Target, a TPR repeat-containing protein from Bacteroides: MTFQTPKRPLPDPTPNMENEIIRLMDLNQYAEAYQLLISLTNPSVSNLYNIALCLFKSRDYVGCIIQLEKIESKLQVNRYHSLNTNQEYNRILNIQRAIDTHLNAISNFYVEHFSHILYDSILRLRVDSWAQLKRWDKVLQIATKLQFKEYDNINRAIDQACNYSKTRK

Starting minibinder: MSEEEEDEALFFRLFSLFLDLLEKVDYFDPDDYDEAEEIFKEAAKLYDKIAKSDNKQLVRHARALVIPMIYLLDEFEEQRRKQ

Co-folded model of the target and the binder:
Amino acid sequence: MTFQTPKRPLPDPTPNMENEIIRLMDLNQYAEAYQLLISLTNPSVSNLYNIALCLFKSRDYVGCIIQLEKIESKLQVNRYHSLNTNQEYNRILNIQRAIDTHLNAISNFYVEHFSHILYDSILRLRVDSWAQLKRWDKVLQIATKLQFKEYDNINRAIDQACNYSKTRK
Amino acid sequence: MSEEEEDEALFFRLFSLFLDLLEKVDYFDPDDYDEAEEIFKEAAKLYDKIAKSDNKQLVRHARALVIPMIYLLDEFEEQRRKQ
Repeated sequence: MTFQTPKRPLPDPTPNMENEIIRLMDLNQYAEAYQLLISLTNPSVSNLYNIALCLFKSRDYVGCIIQLEKIESKLQVNRYHSLNTNQEYNRILNIQRAIDTHLNAISNFYVEHFSHILYDSILRLRVDSWAQLKRWDKVLQIATKLQFKEYDNINRAIDQACNYSKTRK
Repeated sequence: MSEEEEDEALFFRLFSLFLDLLEKVDYFDPDDYDEAEEIFKEAAKLYDKIAKSDNKQLVRHARALVIPMIYLLDEFEEQRRKQ
């Protein structure tokens, strides 16, 4: 089951097109999902992110970055994070750090409720895209903004950029 | 009950807990803090059981529920701090 918008005080049902796009992406059918996404005349933030994912999967990293920049104006650094001593909290946080959740398709519900995670996901995907383009200057510029959060993909990208610098001096 | 049916039952329980925690954030009451933490702790334990499944798609969907719950708990604590 994909992460779907449950019914809340909003009167409108979830659009059938969104569910189909997410279903296709969950099945790694990115070309088909992409065709549906580009047919939209007024794409939402979640549509733009899902377009970026489809472009990333097709190795169009420049296109991916362009789509992410269209939504990046809403980016904010998470200024507060609970110093929670809950053992289960920290364990789940470590799971998030260890996996590439930024590569999962998102819904409008996700955008509305978890914009702080979306901010991180945008930067994580930008870093992966610049790393694929071997633009290590761009990788370091962006990845250091998230280094304190200890995401594995960010740490890997920083290591790659640093190793490149060592081999070239 | 088959192993697949057991895993799906665990997933529905996890989803129910996710919605419970979301409701606690949306209809905030500072006296619910202990309940909100217990909801999350139970969800984390359910995720651990689901994570043993061979069904990679189910595990991915379970992670998509339990990981956001840490931010729901953060939001609850932020609202409580502003009281």

All structures and binding outcomes here are computed predictions, not measurements.

## Candidate 1

In the starting design, the first parent, binder F15 has no steady contact and R63 rests against target I99. How does F15I+R63F affect binding?

Result: Very negatively, by prediction, so the parent stays. No reliable binding pose emerges, and neither mutation can be singled out.

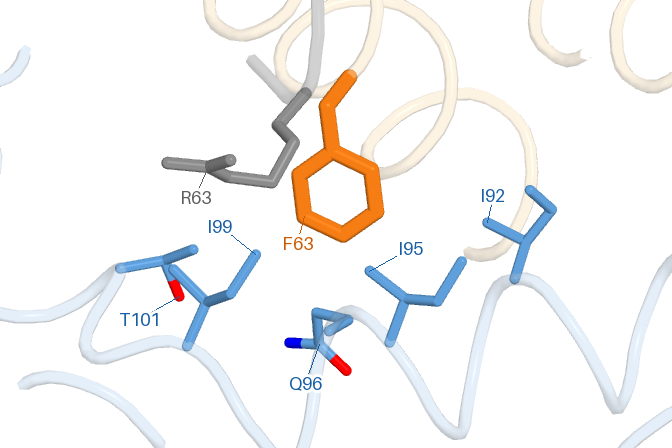
R63F near target I95, Q96 and I99, with the old side chain gray, the new one orange and target residues blue. In every panel, a dashed line is a polar contact in that particular model; the description keeps to bonds found in a majority of the models.

## Candidate 2

Binder A44 sits against target E88 and I92, and D74 hydrogen-bonds to target Y89. Which binds more strongly, A44Y+D74T or the parent?

Result: The parent, by a wide predicted margin. The candidate has no convincing pose. Tyrosine may crowd a space suited to alanine, or threonine may lose the hydrogen bond.

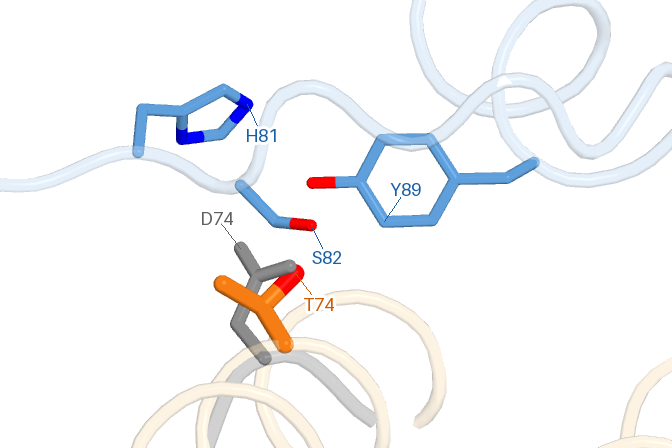
D74T, laid onto the parent's pose, with target H81, S82 and Y89.

## Candidate 3

Binder V66 touches target I92, while Y71 contacts target I117 and hydrogen-bonds to Q96. Is V66L+Y71F a favorable change?

Result: No, it is predicted to be highly unfavorable. The binder's placement becomes uncertain, perhaps because leucine needs more room or phenylalanine lacks the bonding hydroxyl.

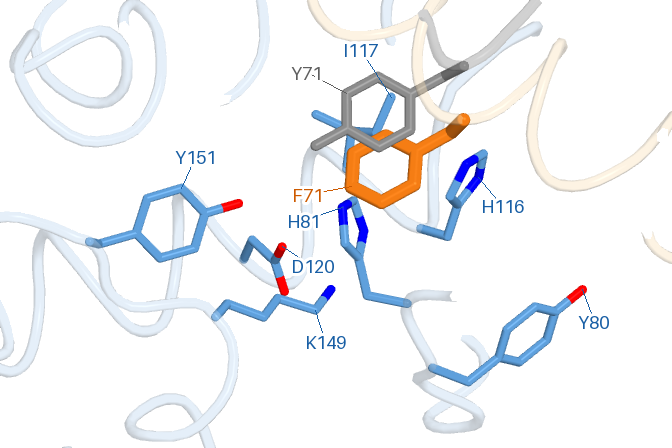
Y71F with target H116, I117, D120 and K149.

## Candidate 4

Binder L72 leans on target F114, and E77 grazes target N84. What would you expect from L72Q+E77Q?

Result: Expect much weaker binding. Q72 still meets F114 and Q77 brushes target S82, but binder D26 loses its salt bridge to target R8. A polar amide may be a poorer partner than leucine for the F114 ring.

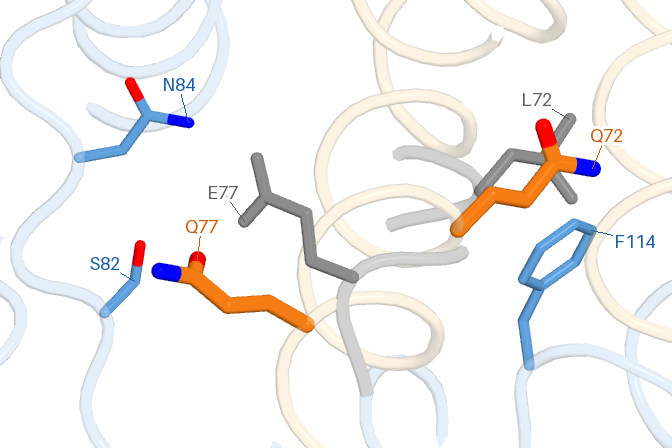
L72Q+E77Q with target S82, N84 and F114.

## Candidate 5

Binder K41 lightly touches target N86 and E88, as H61 does target D26. What is the impact of K41N+H61Y?

Result: Negligible, by prediction, and the parent stays. N41 hydrogen-bonds to N86, Y61 to D26, and the binder's A44 backbone to target R91. The new bonds may only repay the cost of displacing water.

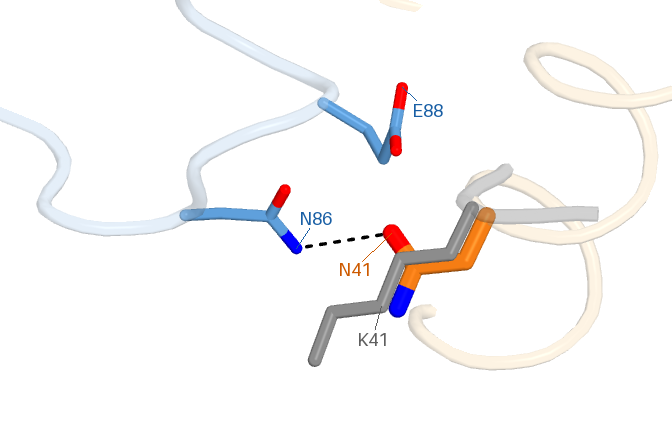
K41N with target N86 and E88.

## Candidate 6

Binder Y47 skims target I92 and I95, and L65 has no stable partner. How does Y47R+L65F rank against the parent?

Result: The parent is predicted to bind far more strongly. No dependable pose is found. A charge beside two isoleucines could be costly, as could the extra bulk at 65.

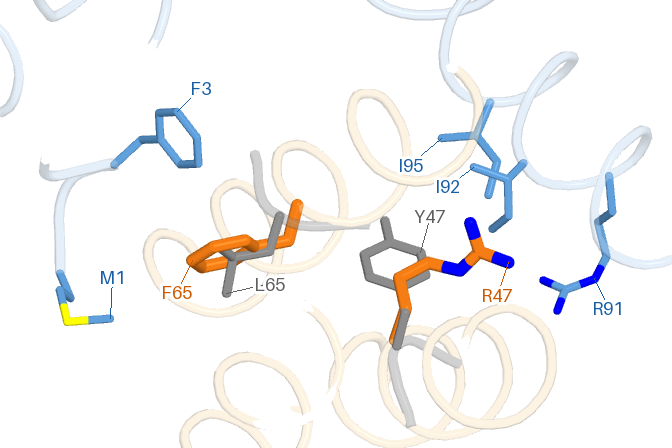
Y47R+L65F, laid onto the parent's pose, with target R91, I92 and I95.

## Candidate 7

Binder L65 makes no lasting contact, and E77 only brushes target N84. Could you say whether L65I+E77R helps?

Result: No, it is computed to be very harmful. The candidate lacks a credible pose, which the sparse original contacts do not explain.

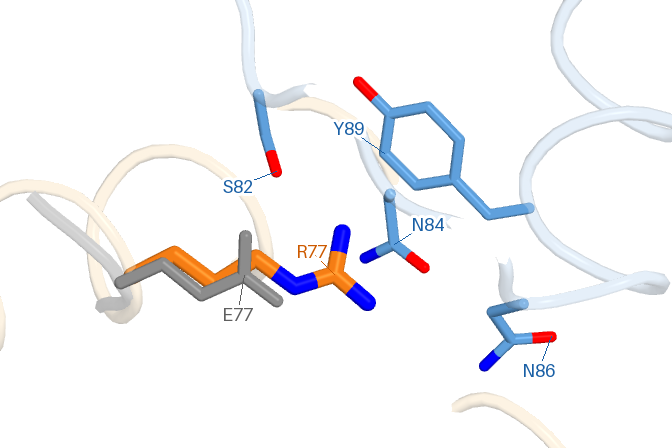
E77R, laid onto the parent's pose, with target S82, N84, N86 and Y89.

## Candidate 8

Binder R63 lies against target I99, and P68 against target F114, both from the third helix. What happens with R63F+P68E?

Result: Expect stronger binding, and this becomes the parent. The binder shifts: F63 spreads over target I95, Q96 and I99, while E68 keeps F114 and hydrogen-bonds to target H116. Binder H61 reaches target S107 and F109, which binder F18 and L22 leave.

The ring plausibly suits this largely nonpolar patch, and replacing proline may regularize the helix. R63F also appears in Candidate 1, so its value seems to depend on the accompanying mutation.

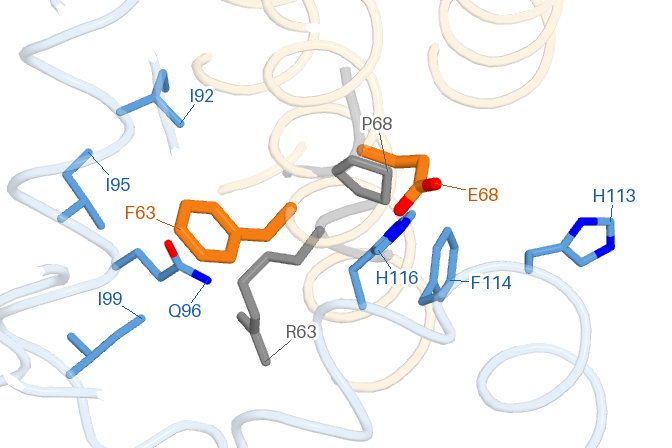
R63F+P68E, with the old binder laid onto the new pose, near target I95, Q96, I99, F114 and H116.

## Candidate 9

In the new parent, binder F63 covers target I95, Q96 and I99, and I67 meets target Q96 and I117. How would you describe the effect of F63R+I67V?

Result: Strongly negative, by prediction. R63 hydrogen-bonds to Q96 and V67 keeps the same neighbors, but binder F40 and A44 lose target I92. E68 is still present, so the loss is consistent with the ring mattering, though I67V could contribute.

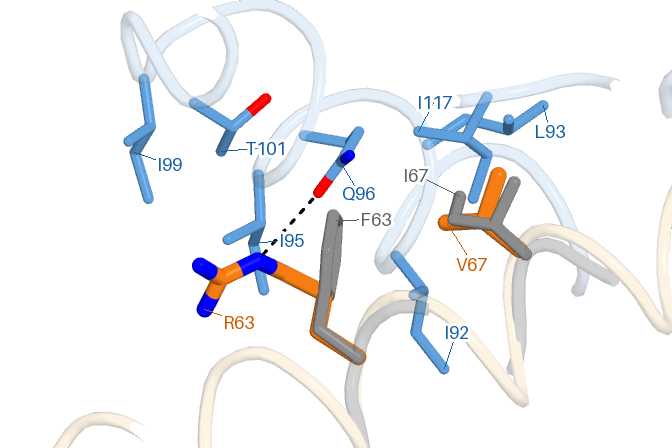
F63R+I67V with target I92, I95, Q96, I99 and I117.

## Candidate 10

Binder D48 forms a salt bridge with target R91, close to the like-charged target E88, and Y71 rests on target H116. Which is stronger, D48E+Y71L or the parent?

Result: The parent is predicted to be far stronger. The binder moves, putting E48 against target I95 and L71 against target L83, while binder I70 leaves target I92. Losing the salt bridge or the aromatic ring may unsettle the fit.

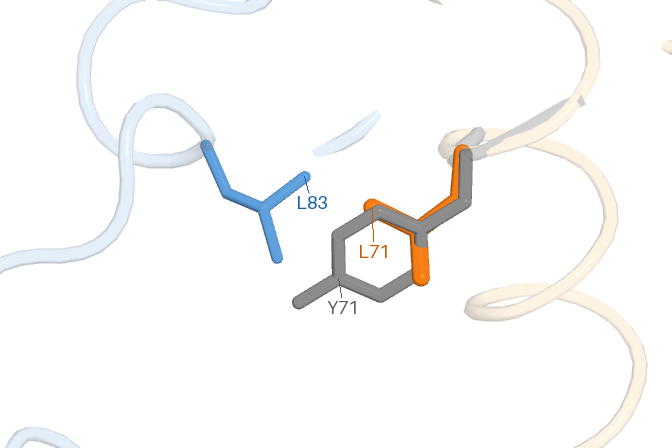
Y71L, with the old binder laid onto the new pose, beside target L83.

## Candidate 11

Binder E37 grazes target N84 and N86, and Q57 contacts target I22. Would E37S+Q57Y be beneficial?

Result: No, the prediction is unfavorable. S37 hydrogen-bonds to N86 and Y57 touches target P11 and I22, but binder K41 loses target E88. With contacts mostly gained, the cause is unclear.

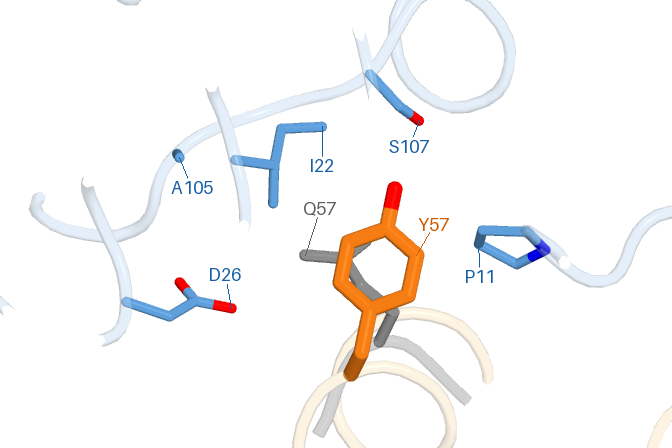
Q57Y with target P11, I22 and D26.

## Candidate 12

Binder Y33 just reaches target N84, while Y71 lies against target H116. What should Y33H+Y71S do?

Result: Expect weaker binding. H33 has no steady partner, S71 scarcely reaches H116, and binder A44 loses target I92. Serine is probably too small to cover the surface that tyrosine does.

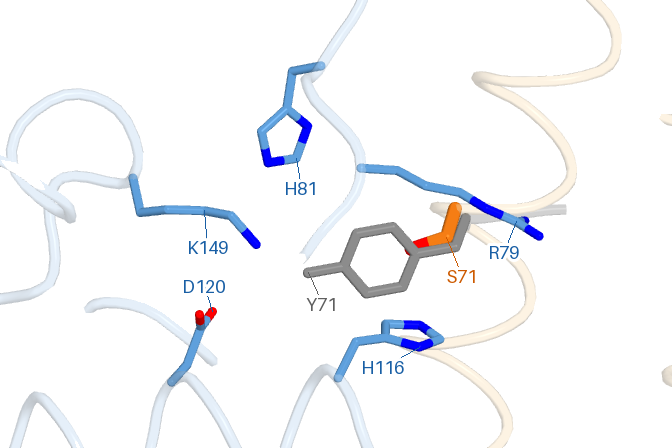
Y71S with target R79, H116, D120 and K149.

## Candidate 13

Binder A64 nestles against target Y110 and F114, and L65 now touches F114 too. What effect does A64W+L65V have?

Result: A negative one, by prediction. Both keep those partners and W64 adds target I117, but binder H61 loses its bond to target S107, and A44 leaves target I92. Tryptophan may wedge the surfaces apart, or valine may weaken the helix.

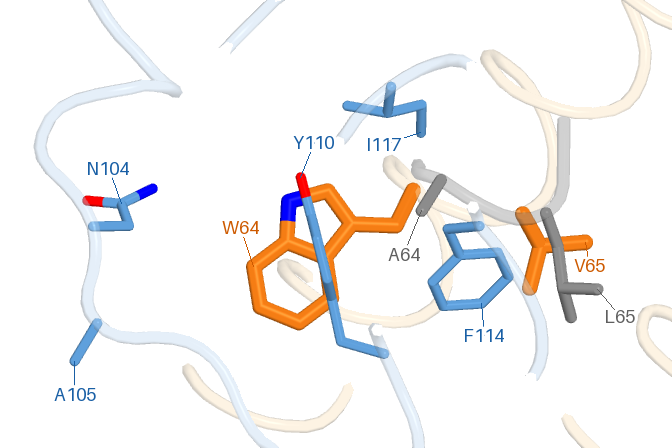
A64W+L65V with target Y110, F114 and I117.

## Candidate 14

Binder Q57 rests on target I22, and I67 on target Q96 and I117. Where does Q57L+I67S rank relative to the parent?

Result: The candidate is predicted to be stronger and becomes the parent. L57 hardly touches I22, whereas S67 hydrogen-bonds to Q96 and stays against I117. Binder E37 gains bonds to target N84 and N86, and F18 reaches target H113. A small hydroxyl may suit the Q96 amide and allow closer seating, although neither mutation is tested alone.

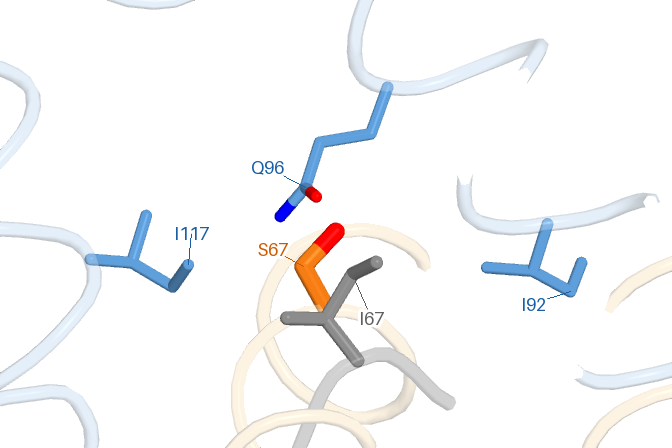
I67S with target I92, Q96 and I117.

## Candidate 15

Binder A44 touches target E88 and I92. Binder E68 lies on target F114 and hydrogen-bonds to the H116 side chain and the backbone of H116 and I117. Is A44Q+E68Q an improvement?

Result: No, it is predicted to be a large setback. Q44 bonds to target R91, but Q68 only brushes its neighbors. Backbone NH groups favor a carboxylate, which the neutral amide probably cannot replace. Added bulk at 44 may also cost.

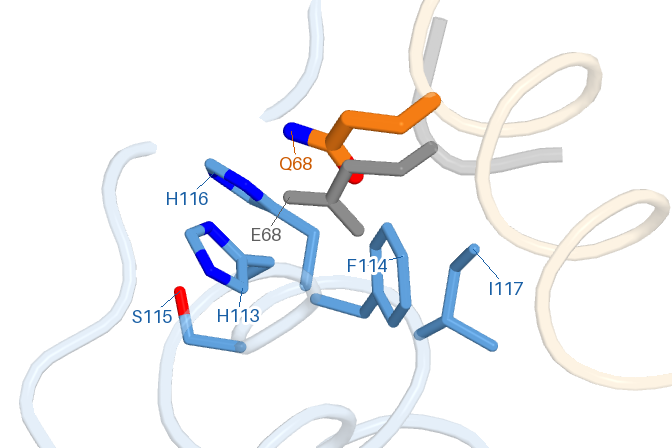
E68Q with target F114, H116 and I117.

## Candidate 16

Binder R60 forms a salt bridge with target D26 and touches N104, while E78 contacts target Y80. What do you anticipate from R60A+E78I?

Result: Expect weaker binding. I78 keeps Y80, but A60 only grazes N104 and cannot pair with D26. The missing salt bridge is the likelier cause.

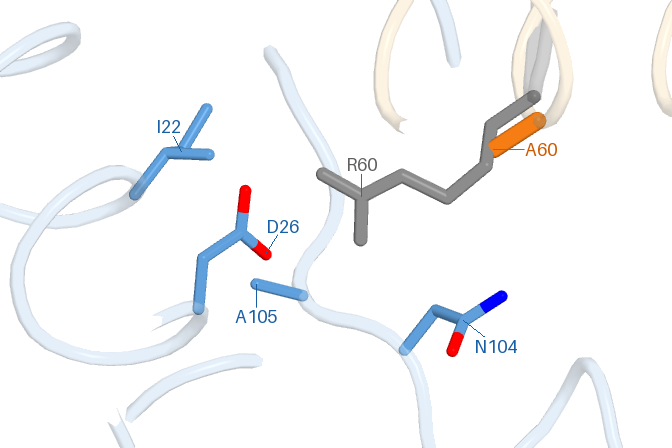
R60A with target I22, D26 and N104.

## Candidate 17

Binder F40 lies across target E88, Y89 and I92, while S67 bonds to target Q96 and touches I117. How does F40L+S67D influence binding?

Result: Very negatively, by prediction. The pose shifts and L40 has no steady contact, although D67 keeps the Q96 bond. Leucine may fail to fill the ring's place, and burying a charge beside I117 could add a penalty.

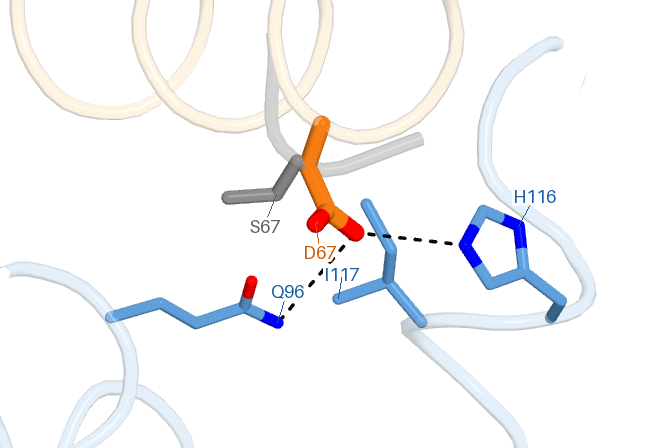
S67D with target Q96, H116 and I117.

## Candidate 18

Binder F63 now covers target I95, Q96 and T101, and E68 hydrogen-bonds to target H116 and I117. Which binds better, F63L+E68L or the parent?

Result: The parent, by a large computed margin. Both leucines make only glancing contact. L63 offers less surface than the ring and L68 cannot hydrogen-bond through its side chain, so either could explain the loss.

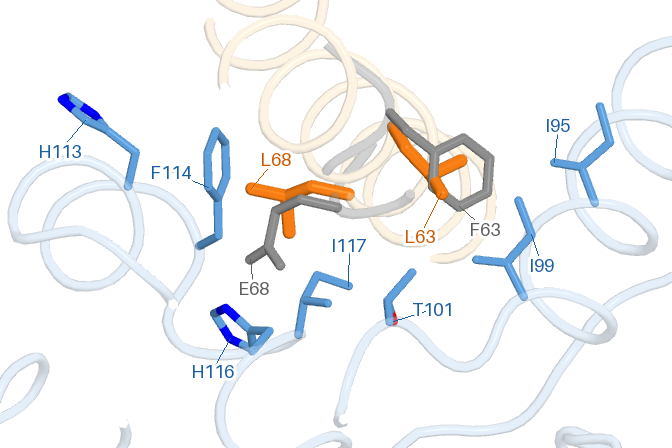
F63L+E68L with target I95, T101, F114, H116 and I117.

## What the predictions favor

The best design carries Q57L+R63F+I67S+P68E. It has a confidently modelled interface and is predicted to bind far better than the start.

Final sequence: MSEEEEDEALFFRLFSLFLDLLEKVDYFDPDDYDEAEEIFKEAAKLYDKIAKSDNKLLVRHAFALVSEMIYLLDEFEEQRRKQ

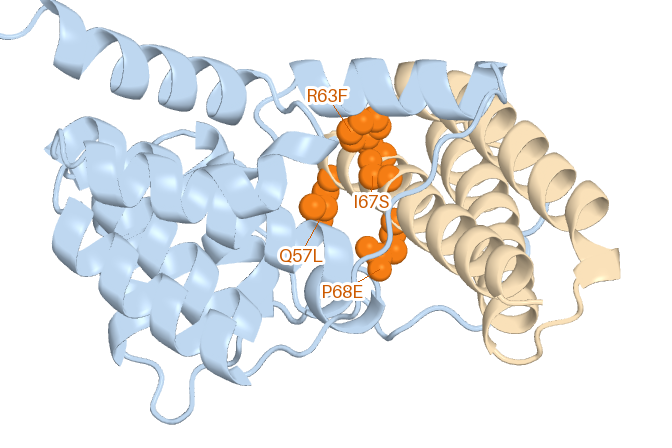
The final complex, with the target pale blue, the binder pale orange and the mutated side chains as orange spheres.

Mutations were tested in pairs, so individual preferences are inferences. The binder's third helix carries most of the interface. The predictions favor an aromatic ring at 63 over target I95, Q96 and T101, a small hydroxyl at 67 for target Q96, and a carboxylate at 68 for target H116 and the adjacent backbone. They also favor keeping tyrosine at 71, which in the final design lies against target H116 and I117 and bonds to D120.

Binder F40, A44, V66 and I70 provide nonpolar cover around target I92. Around this core, binder R60 pairs with target D26, D48 with target R91, and D74 bonds to target S82 and Y89.

The predictions argue against enlarging the alanines at 44 and 64, shrinking the rings at 40, 63 and 71, or removing the charges at 60 and 68. Extra contacts alone are a poor guide, since several candidates gain them without any predicted improvement.